# Mutating a minibinder against a bacterial DUF6917 domain-containing protein

Target sequence: METLRYSAKRHVEGQLVYVLHTRTDERWMHLEDVPSRALLAGEIHELALSINDDLKPTAGVRDVVYIGFFEITVAGIADVGDEVWAGDVHLGDLAGFDFVHMPNHLNVVLSTNQAATGAEMGFDVGTSIRFRTPEGSVLPNVGPRDA

Starting binder: SDFTEEEERELEEFEARVAQMTDEELAELILQLQREVIRDPDDLVKERMWVIAFDLFIQRIRERQ

Predicted starting complex, target first:
Amino acid sequence: METLRYSAKRHVEGQLVYVLHTRTDERWMHLEDVPSRALLAGEIHELALSINDDLKPTAGVRDVVYIGFFEITVAGIADVGDEVWAGDVHLGDLAGFDFVHMPNHLNVVLSTNQAATGAEMGFDVGTSIRFRTPEGSVLPNVGPRDA
Amino acid sequence: SDFTEEEERELEEFEARVAQMTDEELAELILQLQREVIRDPDDLVKERMWVIAFDLFIQRIRERQ
């Protein structure tokens, strides 16, 4: 009988389809009380950064800096805590999802120490967006249950 | 229809107006409408304007790919 492994999820990939240059301190967002979402190829979402220390599901978010709109190219599971990379730049870690009244559209919110807009970062349409499982999230087969 | 005749006319005029906007103008409008709709979710005309603007923007993005 095969043992399921924690690292066997399909990682989300996408690309920027529109670069934003907007920031606001008056955005009323409420991060959903879910730790994960499946993101499907062809979906287009907003990608936003926040400097808040305590961003997590159910948090309120007022200050955001927008990166852009991105389209999913490889469907997968996005988990809170995933690292999110634009090209070679680690933008931040997935903090949660702000669900708005639009079908198939989310605000994907990242926690970061250094917020800049997609335009300030110098990103272009086509810049890769990749979600990665953080190092150490895979349990070893010989870990505590073997010891 | 969920809207009065006057509201339907207002929405038709709005749709014609956004069709003439640049992508940058439309993106800025969408972000503004998001804030307004979230602050007053009972304003169904504004919510419909947001949907109209957003659908057009997404359509333009997909046509460029």
């Amino acid at each position: 009988m095969e043992t399921l492994r924690y690292s066997a999820k399909r990682h989300v990939e996408g690309q920027l389809v529109y670069v934003l240059h907007t920031r606001t301190d008056e955005r009323w967002m409420h991060l959903e009380d879910v730790p994960s979402r499946a993101l499907l190829a062809g979906e287009i979402h907003e990608l936003a950064l926040s400097i808040n220390d305590d961003l997590k599901p159910t948090a309120g978010v007022r200050d955001v800096v927008y990166i852009g709109f991105f389209e999913i190219t490889v469907a997968g599971i996005a988990d809170v805590g995933d690292e999110v990379w634009a090209g070679d730049v680690h933008l931040g870690d997935l903090a949660g999802f702000d669900f708005v009244h639009m079908p198939n559209h989310l605000n994907v919110v990242l926690s970061t120490n250094q917020a800049a807009t997609g335009a300030e970062m110098g990103f272009d349409v086509g810049t890769s967006i990749r979600f990665r499982t953080p190092e150490g999230s895979v349990l070893p087969n010989v870990g505590p249950r073997d010891a | 229809s969920d809207f009065t005749e006057e509201e339907e006319r207002e929405l038709e005029e709005f749709e014609a107006r956004v069709a003439q906007m640049t992508d940058e103008e439309l993106a800025e409008l969408i972000l503004q409408l998001q804030r307004e709709v979230i602050r007053d979710p009972d304003d169904l005309v504004k919510e419909r304007m947001w949907v109209i603007a957003f659908d057009l923007f997404i359509q333009r993005i997909r046509e460029r790919q």

The site on the target combines strand residues, including Tyr18, Leu20, Thr22, Ile44, Glu46 and Phe69, with loop residues such as Arg27, Phe99, Met102 and His105. The 65-residue binder meets it mainly through its second and third helices.

All structures and outcomes here are computed, not measured. Each round mutates the incumbent, the best design so far. Mutated residues belong to the binder, and their contact partners to the target.

## Round 1: F54Y

Phe54, in the third helix, packs against the target's Phe69, Met102 and His105. With tyrosine there, predicted affinity rises, and the variant becomes the incumbent. Tyr54 still rests on His105 and now hydrogen-bonds to it and to the Ile44 backbone. The added hydroxyl probably supplies a polar anchor while preserving the ring.

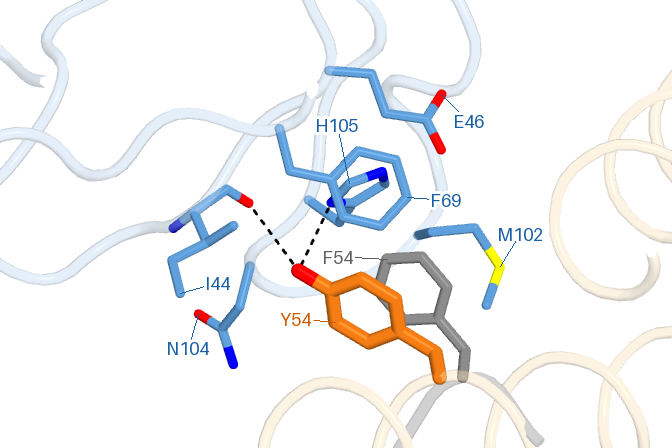
F54Y near Ile44, Phe69 and His105, with the old side chain gray, the new one orange and target residues blue. The close-ups each come from a single predicted structure, whose polar contacts are dashed; the discussion ignores those that don't recur across predictions.

## Round 2: E24K/E28Q/Q34N

In the second helix, Glu24 hydrogen-bonds to His21, Glu28 to Thr22, and Gln34 to Glu46 while also touching Phe99. The calculation strongly disfavors the variant and finds no reliable binding mode. The charge reversal at 24 or the shorter reach at 34 could be responsible.

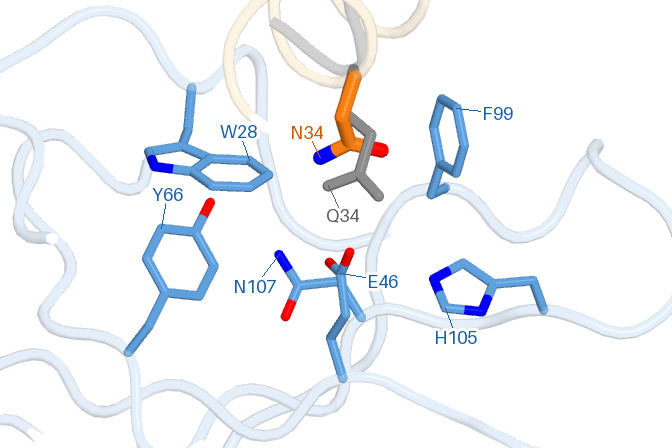
Q34N, overlaid on the earlier pose, near Glu46 and Phe99.

## Round 3: E24Y/L31I/I61M

Glu24 bonds to His21, Leu31 nestles against Leu20, Thr22 and Tyr66, and Ile61 touches Val17. Predicted affinity falls sharply, and the binder's placement becomes uncertain. Isoleucine branches closer to the backbone than leucine and may fit poorly, but no mutation is isolated here.

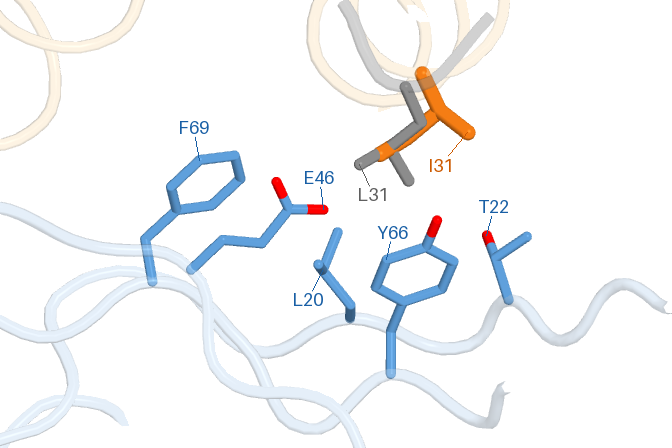
L31I near Leu20, Thr22 and Tyr66.

## Round 4: Q65R

The terminal Gln65 only grazes Val17 and Val125. Arginine is predicted to bind much worse. It forms a salt bridge with the target's Glu71, while the binder's Arg62 loses its own bridge to that residue. The arginines may compete, though this hardly explains so large a drop.

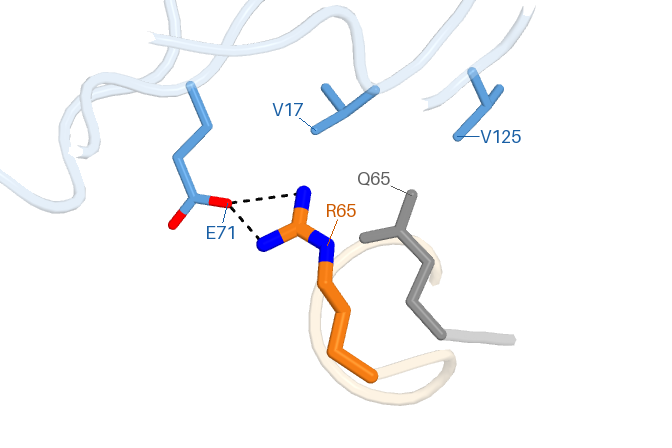
Q65R near Val17, Glu71 and Val125.

## Round 5: V37L/Y54M/F57L

Val37 leans on Phe99, Tyr54 bonds to Ile44 and His105, and Phe57 lies against Tyr18 and Phe69. The variant is far inferior by the score. Leu37 finds no stable partner, Met54 touches Phe69 and His105 without hydrogen bonds, and Leu57 reaches only Phe69. These losses probably add up.

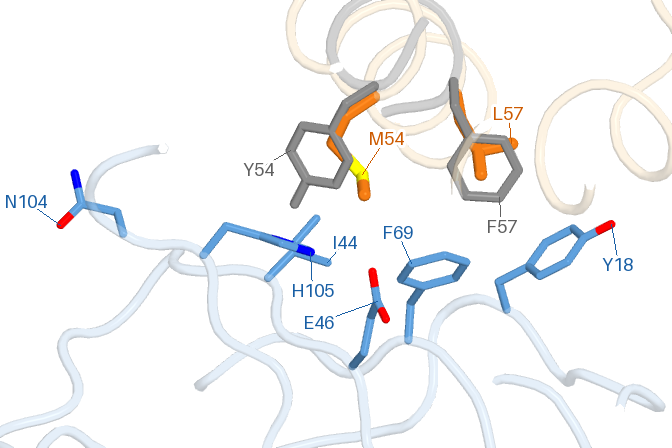
Y54M/F57L near Tyr18, Ile44, Phe69 and His105.

## Round 6: L31A

Leu31 covers the patch formed by Leu20, Thr22 and Tyr66. Trimming it to alanine makes predicted affinity much lower. Ala31 has no lasting contact, and the binder's Glu28 switches its hydrogen bond from Thr22 to His21. A methyl group is probably too small to bury this patch.

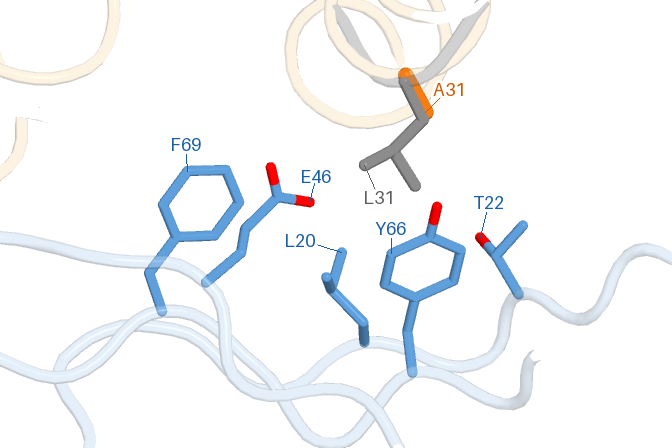
L31A near Leu20, Thr22 and Tyr66.

## Round 7: E28Q/Q34E/E47L

Glu28 bonds to Thr22, Gln34 contacts Glu46 and Phe99, and Glu47, in the third helix, rests on Met102. The calculation favors this variant, so all three mutations carry forward.

Gln28 keeps the Thr22 bond, Leu47 only brushes Met102, and the binder's Glu24 gains a hydrogen bond to Tyr18. Glu34 stays on Phe99 and forms a salt bridge with the target's Arg27, although it also lies near the negative Glu46. That bridge is a plausible source of the gain, but the credit cannot be divided.

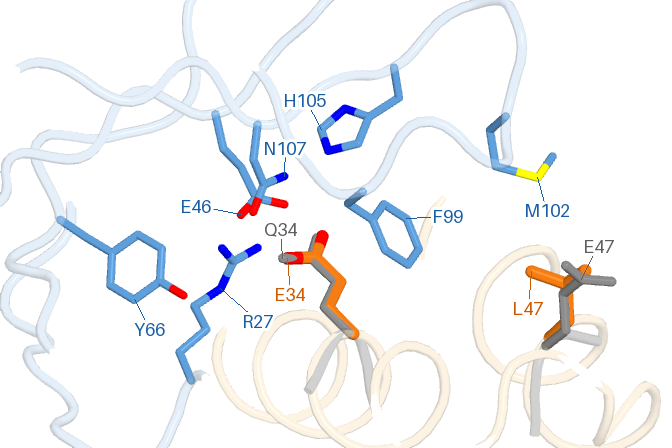
Q34E/E47L near Arg27, Glu46, Phe99 and Met102.

## Round 8: E34D/L47F/R62N

Glu34 pairs with Arg27, Leu47 skims Met102, and Arg62 hydrogen-bonds to the Gly42 backbone. Predicted affinity drops steeply, with no dependable docking arrangement. Aspartate and asparagine may be too short to reach the old partners, and the bulkier Phe47 could also contribute.

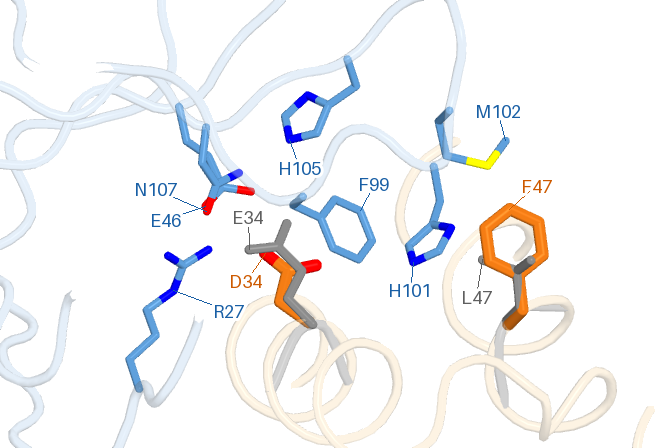
E34D/L47F, overlaid on the earlier pose, near Arg27, Glu46 and Met102.

## Round 9: Q28K/L31E/V37L

Gln28 bonds to Thr22, Leu31 fills its patch, and Val37 touches Phe99. This combination is predicted to bind far worse, and its position is unresolved. Burying a carboxylate against Leu20 and Tyr66 is likely costly, although the other mutations may share the blame.

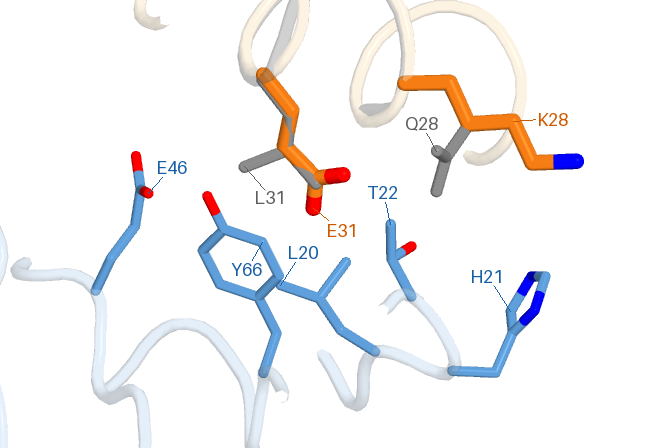
Q28K/L31E, overlaid on the earlier pose, near Leu20, Thr22 and Tyr66.

## Round 10: R48Q/I58V/Q65R

Ile58 packs on Ile44, while Arg48 and Gln65 have no persistent partners. Predicted affinity is about the same, and the incumbent stays. Gln48 remains unengaged, Arg65 pairs with Glu71, and Val58 still meets Ile44, suggesting that a smaller hydrophobic residue can serve there.

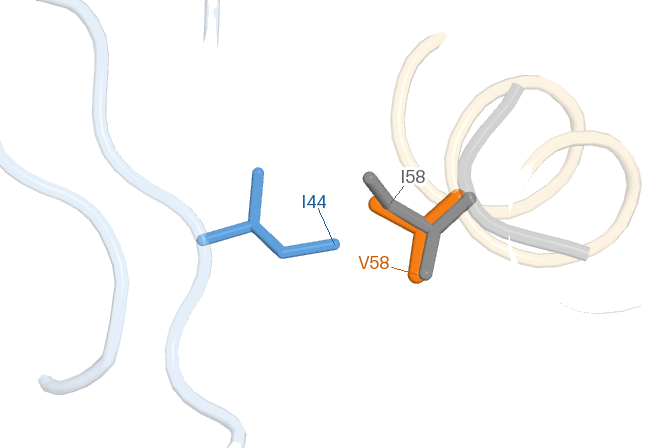
I58V beside Ile44.

## Round 11: Q65R

Gln65, which makes no steady contact in this incumbent, is now mutated alone. The calculation shows no real preference, and glutamine stays. Arg65 again bridges to Glu71, perhaps gaining little because a chain end is mobile and exposed to water. The contrast with round 4 shows that a mutation's effect can depend on its background.

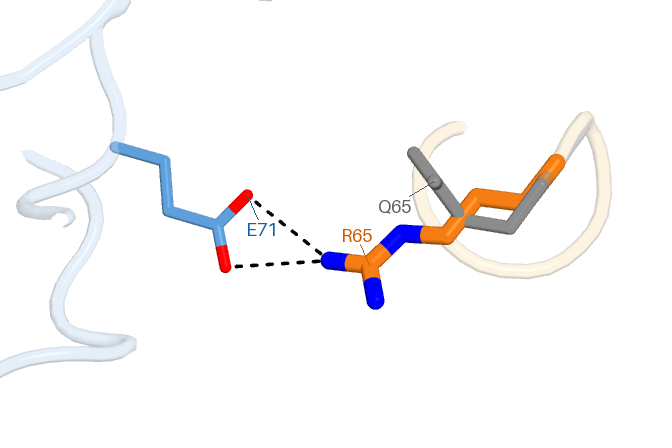
Q65R beside Glu71.

## Round 12: P41Q

Pro41, in the loop between the contacting helices, lightly touches His101. Glutamine leaves predicted affinity essentially unchanged and is not kept. It packs on His101, but this peripheral contact apparently adds little.

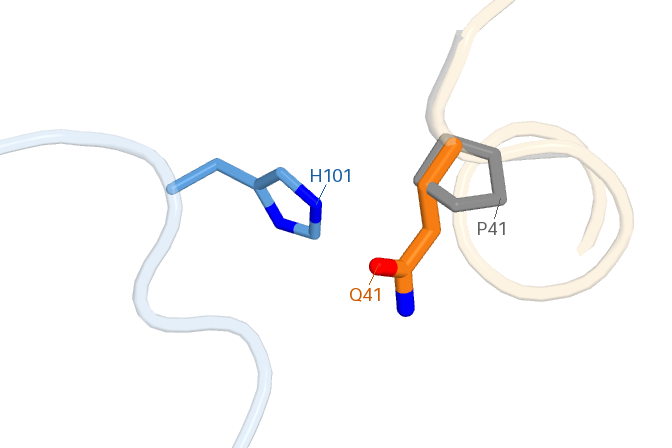
P41Q beside His101.

## Round 13: R62A

Arg62, near the end of the third helix, bonds to the Gly42 backbone. Alanine is heavily disfavored by the calculation. It holds no contact, and the binder shifts on the target, suggesting that the long arginine helps fix this helix in place.

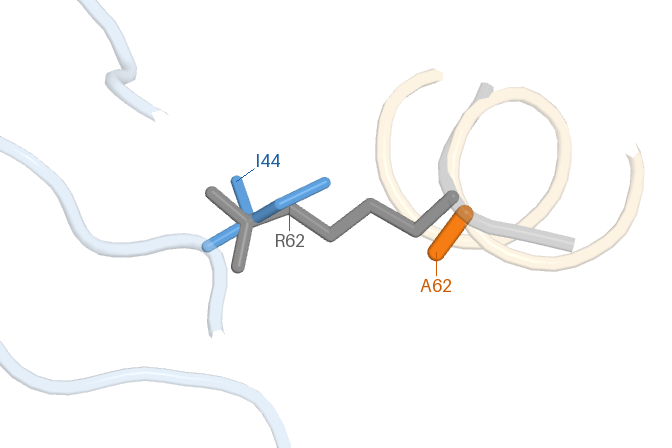
R62A near Ile44, with the old binder overlaid on the new pose.

## Round 14: E24D/Q28E/Y54F

Glu24 bonds to Tyr18 and His21, Gln28 to Thr22, and Tyr54 to Ile44 and His105. The variant is level with the incumbent by the score and does not replace it. Asp24 keeps Tyr18 but loses His21, Glu28 keeps Thr22, and Phe54 packs on Phe69 and His105 without hydrogen bonds. The contacts do not explain the tie. The hydroxyl may matter less in this background, or the other mutations may compensate.

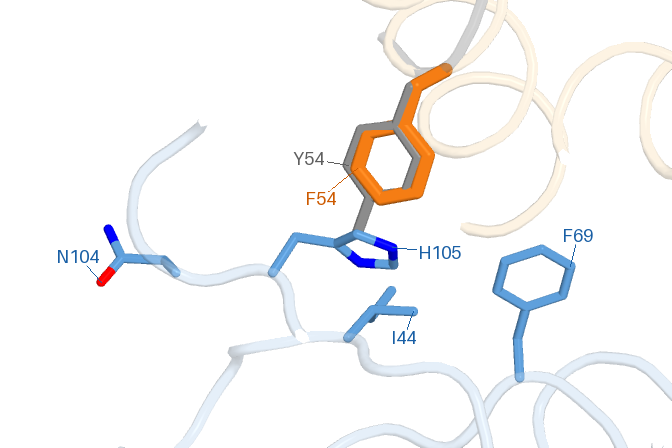
Y54F near Ile44, Phe69 and His105.

## Round 15: E34G

Glu34 bridges to Arg27 and lies against Phe99. With glycine, predicted affinity plunges and no convincing complex emerges. Glycine can make neither side-chain contact and probably also loosens the helix.

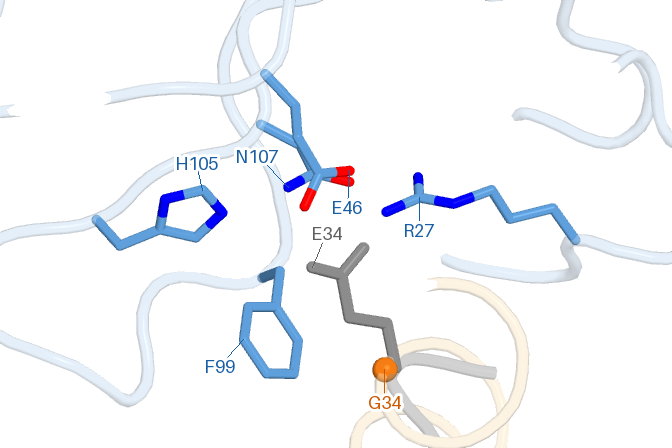
E34G, overlaid on the earlier pose, near Arg27, Glu46 and Phe99.

## Round 16: Q28T

Gln28 hydrogen-bonds to Thr22. Threonine is predicted to bind about equally well and is not adopted. Thr28 has no stable contact, and the binder's Glu24 loses a hydrogen bond to Tyr18, so both interactions seem dispensable.

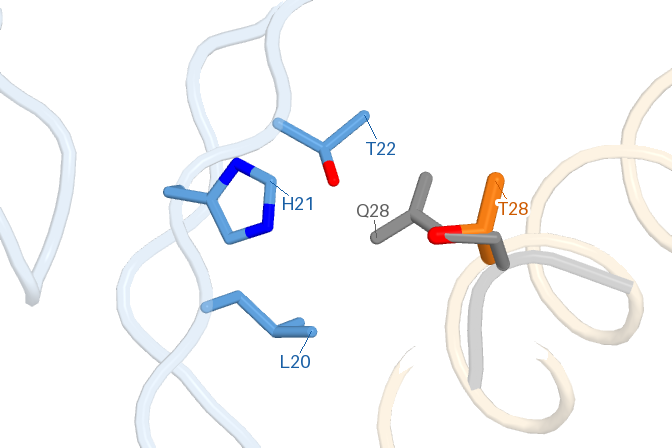
Q28T near Leu20, His21 and Thr22.

## Round 17: I38E/W50L/F57R

Ile38 packs on Met29, Trp50 on Phe99, Met102 and His105, and Phe57 on Tyr18 and Phe69. Predicted affinity is far lower, with no trustworthy placement. Shrinking the tryptophan while putting charges against nonpolar surfaces probably removes too much hydrophobic packing.

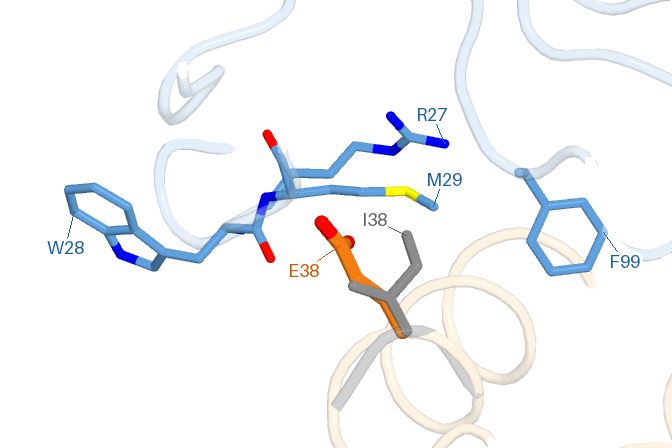
I38E, overlaid on the earlier pose, near Trp28, Met29 and Phe99.

## Round 18: E34W

Glu34 sits among Arg27, Glu46 and Phe99. Tryptophan proves far inferior by the score and leaves the binding mode undefined. Its large ring cannot form the salt bridge and may crowd this largely polar spot.

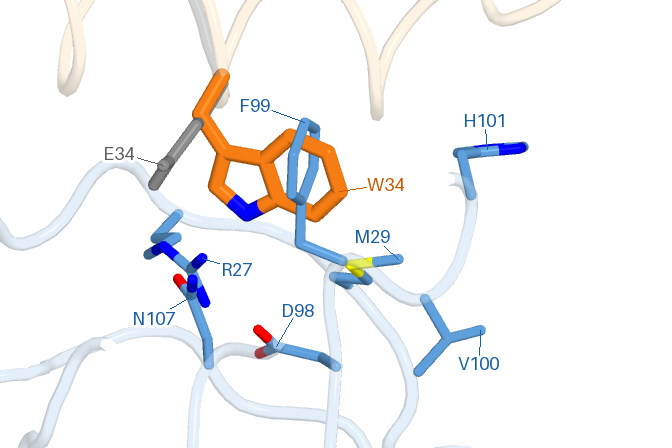
E34W, overlaid on the earlier pose, near Arg27, Phe99 and Asn107.

## Round 19: L31K/E34L/L47F

Leu31 contacts Leu20, Thr22 and Tyr66, Glu34 pairs with Arg27, and Leu47 grazes Met102. The variant is predicted to bind much worse and has no well-defined position. It puts a charge on a mostly nonpolar patch and a nonpolar group between charges, either of which could account for the loss.

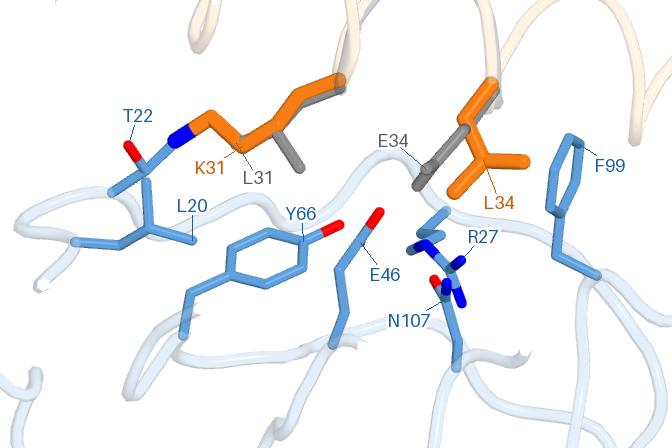
L31K/E34L, overlaid on the earlier pose, near Leu20, Arg27, Glu46 and Tyr66.

## The final design

The best design is the round 7 incumbent: SDFTEEEERELEEFEARVAQMTDEELAQLILQLEREVIRDPDDLVKLRMWVIAYDLFIQRIRERQ

It carries E28Q/Q34E/E47L/F54Y. Its predicted affinity is much higher than that of the starting binder, and its interface is modelled with confidence.

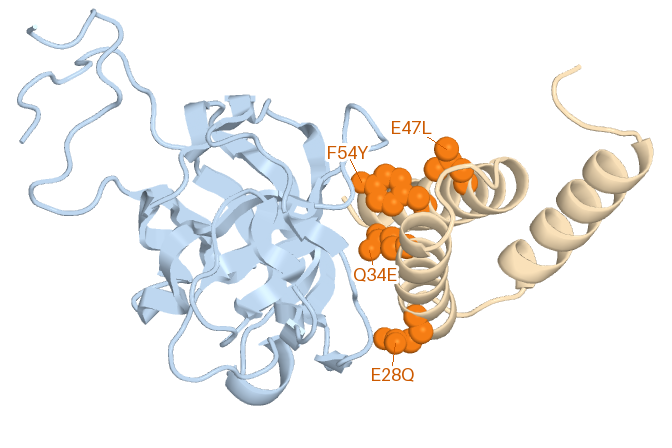
The final complex, with the target pale blue, the binder pale orange and side chains that differ from the start as orange spheres.

## What the predictions favor

Single mutations give the clearest guidance. The predictions favor leucine at binder position 31, against the target's Leu20, Thr22 and Tyr66, and arginine at 62, reaching the Gly42 backbone. Position 34 suits a long polar side chain, with glutamate facing Arg27 in the best design. Position 54 suits an aromatic ring beside His105, preferably tyrosine, although phenylalanine ties in one combination.

The binder's Val37, Ile38, Trp50, Phe57 and Ile61 supply further hydrophobic packing and appear worth keeping, though they were changed only in groups. There seems to be more freedom at 28, 41, 48 and 58, and an acidic residue of either length can serve at 24.

The calculations argue against alanine at 31 or 62, glycine or tryptophan at 34 and, less directly, charges on the nonpolar patches. Adding a salt bridge at the binder's terminus brings no predicted gain.